The target is the prolyl-tRNA editing protein ProX from Bacillota.

Target sequence: MLSKQDIYDLLDKHGIIYAPYAHSAVYTMEEMDALPIPHKELVVKNLFLRDDRKKVYYLVTLPGHKTVSFKMLANRIPSRPLSFASEEKLQELLMLQKGHVTPFGLLNDARQTVVMVFDKSLQGQRVGIHPLENNATVFLALDDLITLLEEHGNPVILCNLDVPLL

Starting nanobody binder, numbered sequentially along its chain: QLQLVESGGGLVQAGGSMRLSCAASGSISNYWMGWHRQAPGKQRELVAAINVDDTNYDDSVKGRFTISRDNTKNTVYLQMNSLKVEDTAVYYCARFDEFNGNTEYWGQGTQVTVSS

Predicted starting complex, target first:
């Protein structure tokens, strides 16, 4: 099982520029917003989903200010109808607990079966994500993150996740 | 902090109906809200969830239970029809936080008992 330090070591080994910030453990966006760290507008949401047949699992990452519609998401990936995955499956596939979900969790996916989905608006941007532990946040270029995940072997999809409002 | 208060539980005969309410002390507008239940000796399981116009139901309740919300009242409802003895459980309201994946704030629960 990988640690926060293993993530930093991996980023260093690949020559990836990143900005790490240590802080108290956070479980909600409200707790994250209260932290005295810079660049909080770059922090993203992370959802662990599955299809209605429980065959395909998705990690979906989008900007913190956006909302998600599972119907629209399924149309745009595309996928079968989507639901929240169980905490049991989160632990089985990614070795993560609820409150710790992060794209770096795919590095624990030994079978490379979880599909990574990024909102297309994140392309070319930096993102703030937890280095497996929710007591730190790492800011790095999305393109560098994608490179790591694809080298690990997981499928990566960029998809427009905008939800029409009103 | 966010408080969730369930109400509407009680005793009902099999085949009957019951409506649960969950009042939140803060906004629920941009969050998945859900109902879980825990029968004696079993793990807590998700029953239904709602966000915006999307809903998710466990297979055991599809067609019998309906989740809904009133964002102006910060309230979530669970309409339970055609109740069965196996629906007997403590029902918990939850708010899902999308930030770190499915972190849930919990209410204290309301007992639903379905008698034969």
């Amino acid at each position: 099982m990988l640690s926060k330090q293993d993530i930093y070591d991996l980023l260093d080994k690949h020559g990836i520029i990143y900005a790490p910030y240590a802080h108290s453990a956070v479980y909600t966006m409200e707790e994250m917003d209260a932290l005295p760290i810079p660049h909080k507008e770059l922090v993203v949401k992370n959802l662990f989903l599955r299809d209605d047949r429980k065959k395909v699992y998705y990690l979906v990452t989008l900007p913190g200010h956006k909302t998600v519609s599972f119907k629209m998401l399924a149309n745009r990936i595309p996928s079968r109808p989507l639901s929240f995955a169980s905490e049991e499956k989160l632990q089985e596939l990614l070795m993560l607990q609820k409150g710790h979900v992060t794209p770096f969790g795919l590095l624990n996916d030994a079978r490379q079966t979880v599909v990574m989905v990024f909102d297309k608006s994140l392309q070319g941007q930096r993102v703030g994500i937890h280095p497996l532990e929710n007591n730190a946040t790492v800011f790095l270029a999305l393109d560098d993150l994608i490179t790591l995940l694809e080298e690990h072997g997981n499928p990566v999809i960029l998809c427009n996740l905008d939800v029409p409002l009103l | 902090q966010l408080q969730l208060v369930e109400s509407g539980g009680g005793l009902v005969q099999a085949g009957g109906s019951m409506r649960l309410s969950c009042a939140a002390s803060g906004s629920i507008s941009n969050y998945w809200m859900g109902w879980h239940r825990q029968a004696p000796g079993k793990q807590r399981e998700l029953v239904a969830a709602i966000n915006v116009d999307d809903t998710n139901y466990d297979d055991s309740v599809k067609g019998r239970f309906t989740i809904s919300r009133d964002n102006t009242k910060n309230t979530v409802y669970l309409q339970m029809n055609s109740l069965k003895v196996e629906d007997t459980a403590v029902y918990y309201c939850a708010r899902f936080d999308e930030f770190n994946g499915n972190t849930e704030y919990w209410g204290q629960g309301t007992q639903v008992t379905v008698s034969s």

All structures and binding outcomes here are computed predictions, not laboratory measurements.

## Mutant 1: E98→D/N102→L

In the binder's CDR3, E98 forms a salt bridge with target K45 and a backbone hydrogen bond with target N46, while N102 rests against target F84 and K98. What does E98→D/N102→L do?

The pair is predicted to be harmless but no help, so the starting design remains the running best. D98 keeps the salt bridge but not the backbone bond, and L102 touches only target F84. New contacts from binder F99 and N100 may offset the losses.

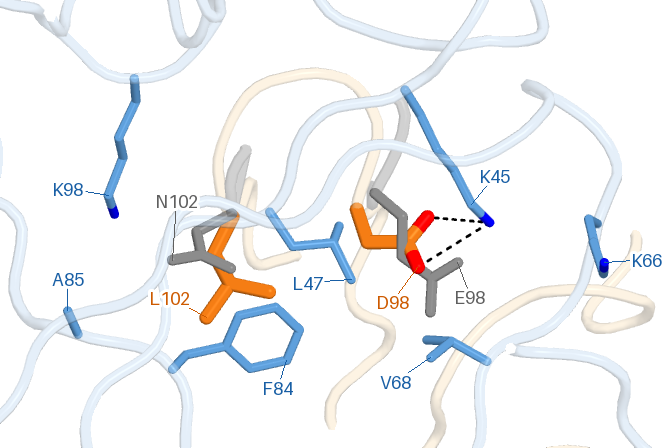
E98→D/N102→L near target K45, L47, F84 and K98, with old side chains gray, new ones orange and target residues blue. The close-ups each come from a single predicted structure, whose polar contacts are dashed; a bond that most other predictions lack is treated as absent in the text.

## Mutant 2: D54→I/F96→N

Binder D54, in CDR2, hydrogen-bonds to target S69 and the backbone of target F70 and K71. In CDR3, F96 leans on target F84. How does D54→I/F96→N fare?

It is predicted to impair binding and is dropped. The model cannot place this mutant reliably. Isoleucine's side chain cannot hydrogen-bond and asparagine offers little to an aromatic ring, so either edit could be responsible.

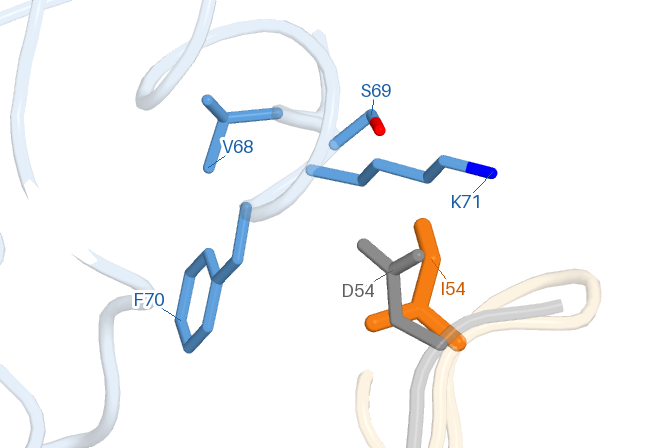
D54→I beside target S69, F70 and K71.

## Mutant 3: R95→Y/E98→D

CDR3 residues R95 and E98 form salt bridges with target E30 and K45, respectively. What follows from R95→Y/E98→D?

Predicted affinity is about unchanged, and the starting design stays. Y95 finds no lasting partner, while D98 again holds target K45 but loses the backbone bond to target N46. The bridge from R95 seems dispensable here, although new bonds from binder N100 to target N46 may compensate.

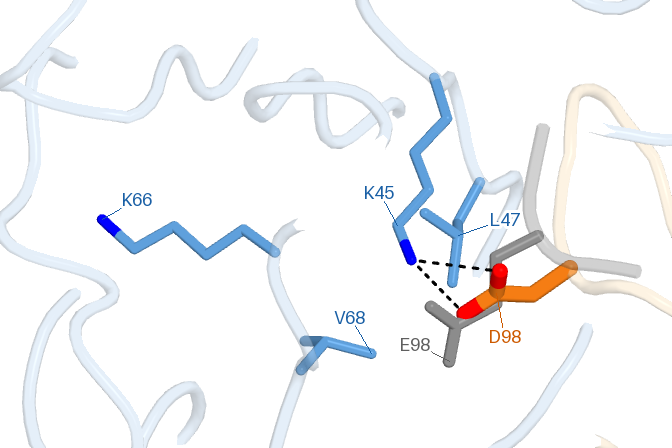
E98→D with target K45, L47, K66 and V68.

## Mutant 4: D97→I/E98→R

Binder D97 touches target T28 and hydrogen-bonds to the backbone of target M29, despite the like charge of target E30 nearby. Its CDR3 neighbour E98 pairs with target K45. Does D97→I/E98→R suit this surface?

The combination is computed to be strongly unfavorable and is discarded. No trustworthy binding arrangement emerges. Arginine plausibly repels the lysine, and isoleucine cannot replace aspartate's hydrogen bond, but the two effects are not separated.

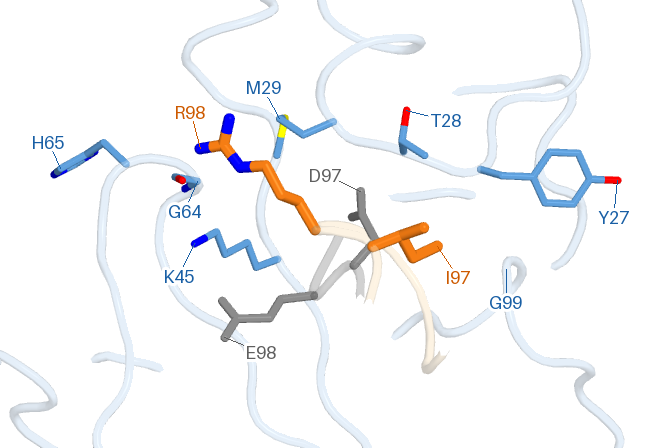
D97→I/E98→R laid onto the earlier design's pose, near target T28, M29 and K45.

## Mutant 5: N51→Y/D54→E

In CDR2, N51 only grazes target V68, while D54 hydrogen-bonds along target S69, F70 and K71. What happens when both grow through N51→Y/D54→E?

This mutant is expected to enhance affinity and becomes the running best. Y51 lies against target T67, and E54 preserves the hydrogen bonds while resting on target K71. Binder W32 also gains a bond to the backbone of target V68. Added contact around a retained acid probably helps, though neither edit is tested alone.

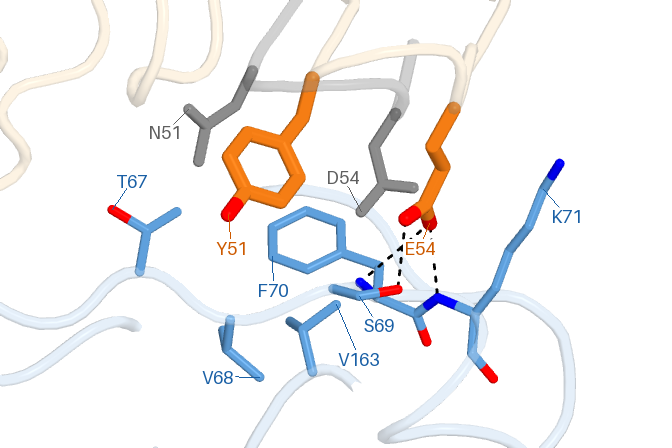
N51→Y/D54→E alongside target T67, V68, S69, F70 and K71.

## Mutant 6: N56→D/F96→L/G101→N

CDR2's N56 hydrogen-bonds to target S83 and the backbone of target L82. In CDR3, F96 meets target F84, and G101 now only brushes target N46, K98, G99 and V101. Where does N56→D/F96→L/G101→N lead?

The trio is predicted to improve binding and is carried forward. D56 bonds to target S83 and the F84 backbone, while L96 maintains contact with that phenylalanine. N101 makes a backbone bond with target N46 and nestles against target L47 and V101. Filling the space beside glycine may contribute, but the credit belongs to the set.

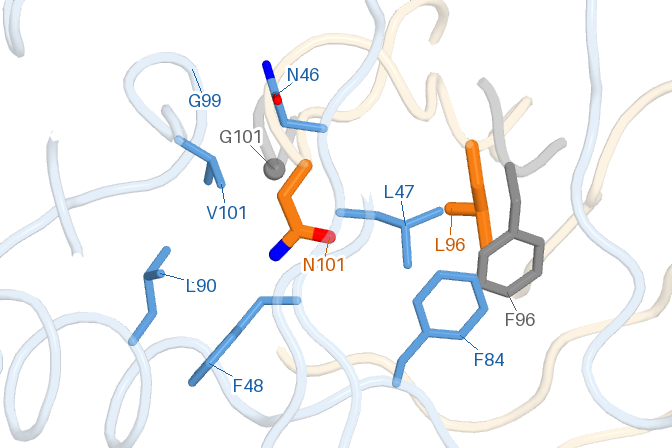
F96→L/G101→N among target N46, L47, F84 and V101.

## Mutant 7: D53→G/N102→A

Binder D53, in CDR2, has no persistent target partner. CDR3's N102 now touches target Y27 and G99 and hydrogen-bonds to the Y27 backbone. What does trimming both with D53→G/N102→A bring?

It is expected to reduce affinity sharply, so neither edit is kept. A102 still touches target Y27 but loses the hydrogen bond, and G53 makes no stable contact. The missing bond could matter, as could a glycine that loosens CDR2.

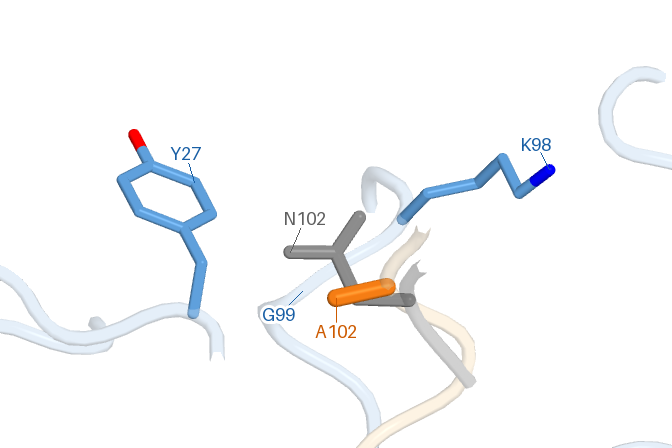
N102→A near target Y27, K98 and G99.

## Mutant 8: E104→V

Late in CDR3, E104 sits against target T28. How does E104→V, trading an acid for a small hydrophobic residue, compare with the running best?

It is inferior by the score and is set aside. V104 touches target Y27 and T28, but elsewhere binder A49, F99 and N100 lose packing against target F84, H130 and V101, respectively. The cost may lie in these indirect shifts.

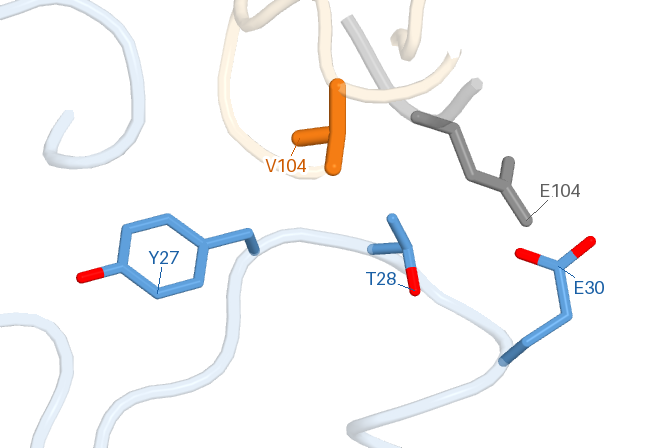
E104→V beside target Y27, T28 and E30.

## Mutant 9: T103→W

CDR3's T103 makes only glancing contact with target K98. What comes of adding a large ring with T103→W?

The edit is predicted to be harmful, and the running best stands. W103 reaches target F84, but binder N100 loses its hydrogen bond to target N46 and its packing against target V101. In this version of the loop, accommodating the ring apparently costs more than it returns.

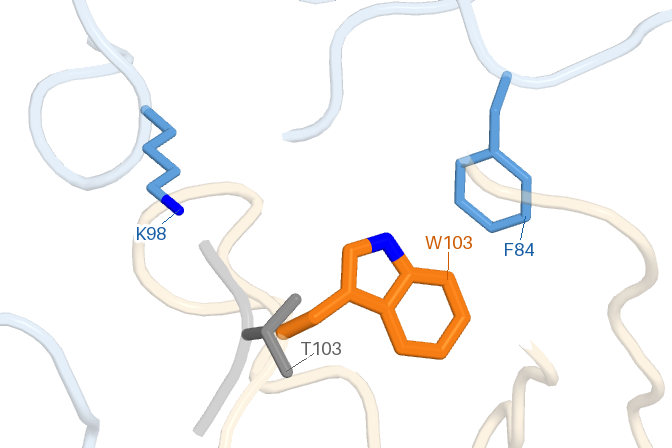
T103→W with target F84 and K98.

## Mutant 10: D53→G/F99→L

CDR3's F99 spreads across target V26, Y27, T28, M29, M32, V43 and H130, whereas CDR2's D53 has no regular partner. What is the effect of D53→G/F99→L?

Together they are predicted to impair binding severely, and the mutant is dropped. L99 retains only target T28, M29 and M32. That smaller footprint is one suspect, but D53→G also appears in mutant 7, suggesting a cost in loop shape that contacts do not reveal.

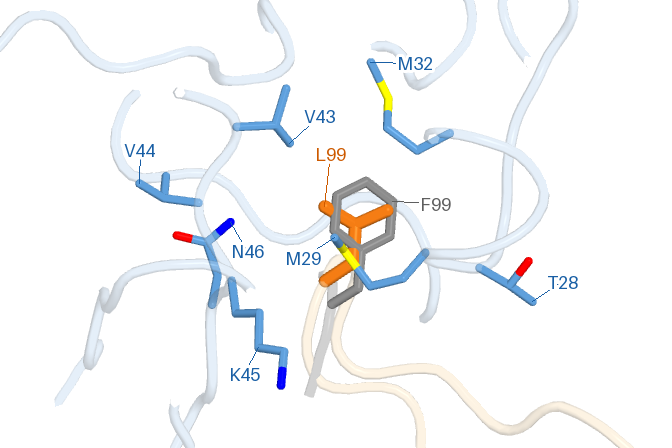
F99→L amid target T28, M29, M32 and V43.

## Mutant 11: N100→S

In CDR3, N100 hydrogen-bonds to target N46 and H130 and lies against target G99 and V101. Does shortening it through N100→S matter?

The change is computed to be unfavorable, so asparagine stays. S100 keeps the packing and a backbone bond with target G99 but loses the other partners. Serine is probably too short to span this polar site as the amide does.

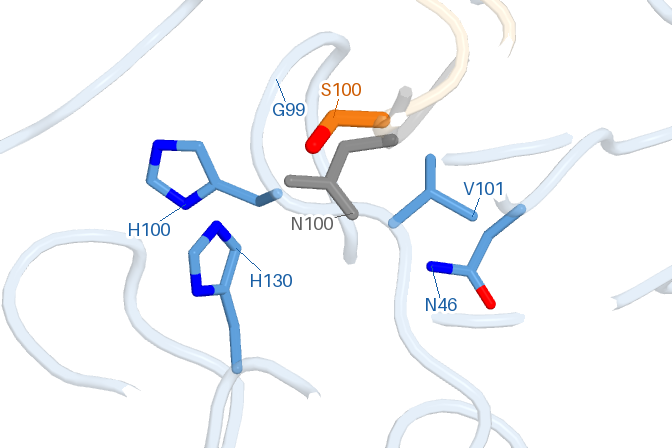
N100→S near target N46, G99, V101 and H130.

## Mutant 12: F99→L/T103→W

Binder F99 covers the patch around target M29 and M32, and binder T103 skims target K98. What happens when F99→L/T103→W changes both at once?

This pairing is superior by the score and becomes the running best. L99 touches target T28, M29 and M32, and its backbone now bonds to target N46, while W103 reaches target F84. Since tryptophan alone is predicted to be harmful, leucine makes the difference in its presence, perhaps by giving the loop room to settle.

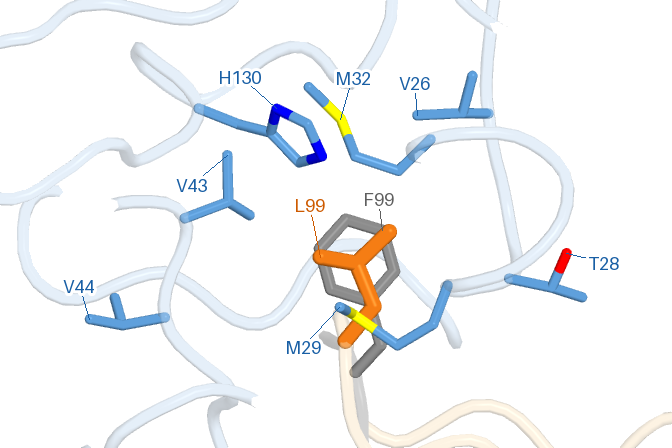
F99→L with target T28, M29, M32, V43 and H130.

## Mutant 13: E104→V

Binder E104 still rests on target T28, now in a loop carrying L99 and W103. How does E104→V fare here?

This time it is predicted to be helpful, and it is kept. V104 touches the same threonine, and some polar contacts elsewhere disappear, so the contacts do not explain the gain. The contrast with mutant 8 indicates that the effect depends on the neighbouring residues.

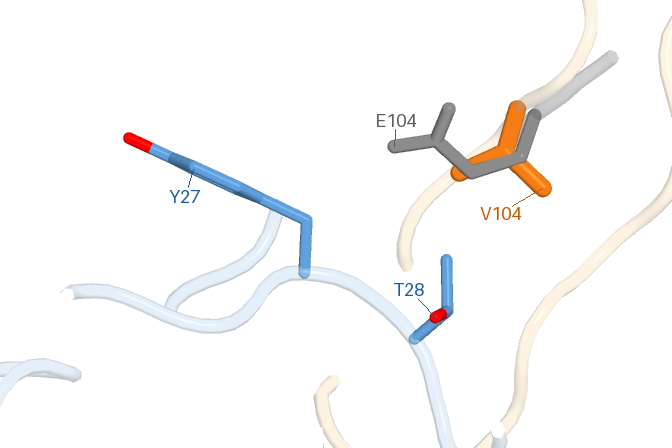
E104→V next to target Y27 and T28.

## Mutant 14: N101→W

CDR3's N101 bonds to the backbone of target N46 and F48 and touches target L47 and V101. What does the much bulkier N101→W do?

It is expected to reduce affinity and is not adopted. W101 contacts target L47, F48, L49, F70 and F84, but the bond to target N46 disappears, and binder E98 loses touch with target L47 and T67. Broader hydrophobic contact seemingly fails to repay that disruption.

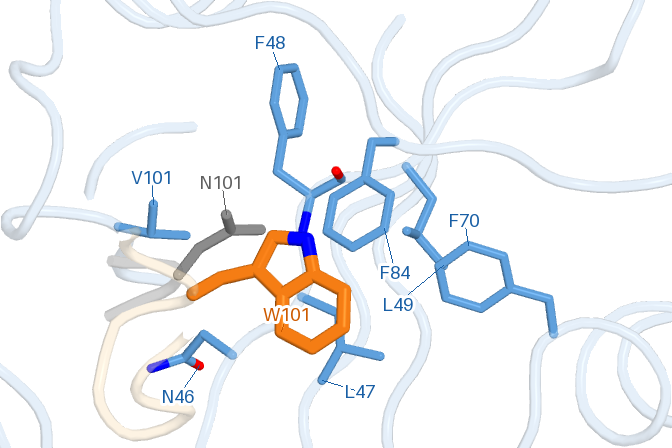
N101→W among target N46, L47, F48, L49, F70 and F84.

## Mutant 15: E98→D

Besides engaging target K45, N46 and L47, binder E98 now touches and hydrogen-bonds to target T67. What does E98→D do on its own?

The shorter acid is computed to be highly unfavorable, so glutamate stays. D98 keeps the salt bridge and backbone bond but no longer reaches target T67, and binder N100 and N102 lose hydrogen bonds too. The starting design lacks that T67 contact, which may explain why mutants 1 and 3 tolerate the same edit.

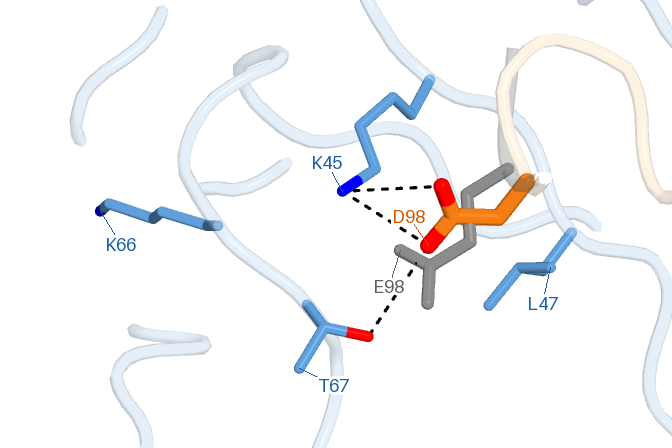
E98→D beside target K45, L47, K66 and T67.

## Mutant 16: Y105→K

At the end of CDR3, Y105 has only marginal contact with target T28 and E30. Does a positive charge from Y105→K change anything?

Predicted binding stays about level, and the running best keeps tyrosine. K105 forms no lasting contact, even with the acidic target E30, although binder D59 gains a salt bridge to target K54. Position 105 appears peripheral.

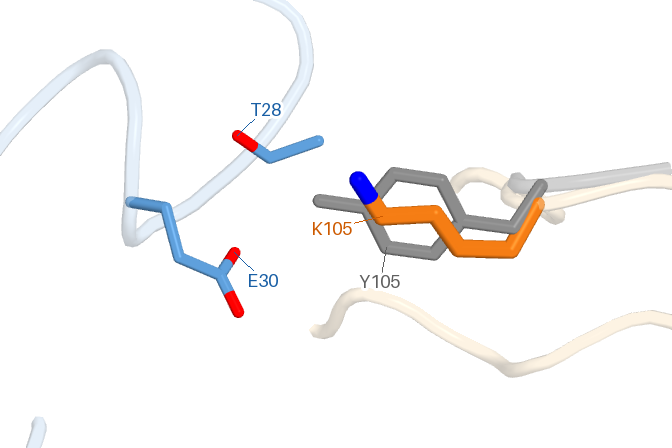
Y105→K near target T28 and E30.

## Mutant 17: D97→E/W103→M

Binder D97 touches target T28 and bonds to the backbone of target M29, while binder W103 leans on target F84. How does D97→E/W103→M turn out?

It is far inferior by the score and is discarded. E97 merely brushes target M29, and M103 contacts target Y27 and T28 instead of F84. Binder E98 also loses target T67. Either an overlong acid or the missing ring could unsettle CDR3.

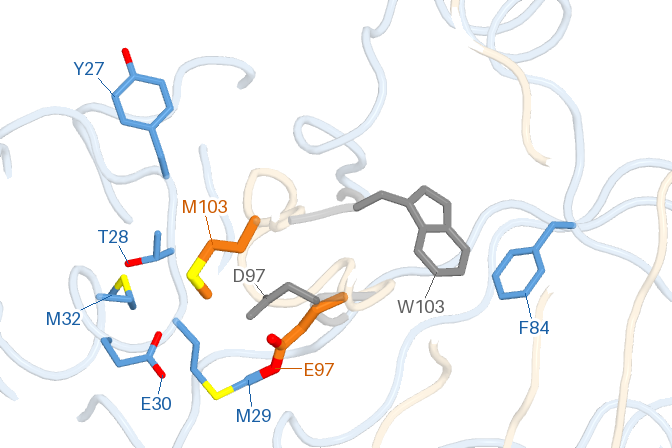
D97→E/W103→M with target Y27, T28, M29 and F84.

## What ProX wants from a binder

The overall best is mutant 13, carrying N51→Y/D54→E/N56→D/F96→L/F99→L/G101→N/T103→W/E104→V. It is expected to enhance affinity greatly over the start, and its interface is modelled with confidence.

Final sequence: QLQLVESGGGLVQAGGSMRLSCAASGSISNYWMGWHRQAPGKQRELVAAIYVDETDYDDSVKGRFTISRDNTKNTVYLQMNSLKVEDTAVYYCARLDELNNNWVYWGQGTQVTVSS

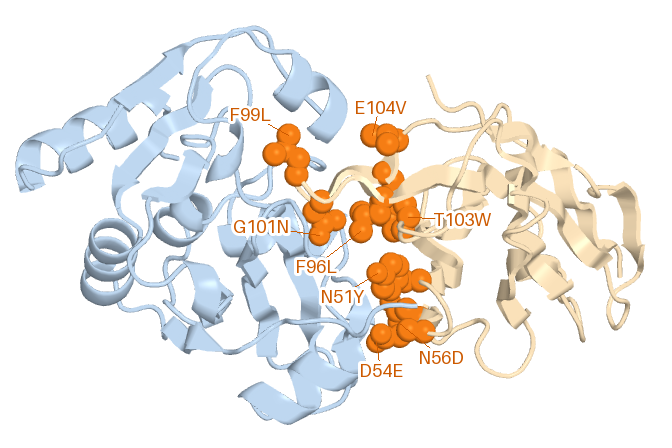
The final complex, with the target pale blue, the binder pale orange and side chains that differ from the start as orange spheres.

The predictions favor a CDR3 whose polar side chains have closely matched lengths. That means aspartate at 97 for the backbone of target M29, glutamate at 98 for target K45 and T67, asparagine at 100 for target H130, and asparagine at 101 for the target strand from N46 to F48.

Around this core, they favor hydrophobic contact. Binder W32, L46, A49, L96 and W103 gather around target F84, binder L99 covers target M29 and M32, and binder V104 meets target T28. L99, W103 and V104 are best treated as a set. In CDR2, the favored combination has tyrosine at 51 against target T67, with acids at 54 and 56 bonding around target S69 and S83.

The predictions argue against shortening binder E98 or N100 in the final loop and against tryptophan at 101. They also disfavor the combinations that replace binder D97, remove the acid at 54 or put glycine at 53, although none of those edits is tested alone.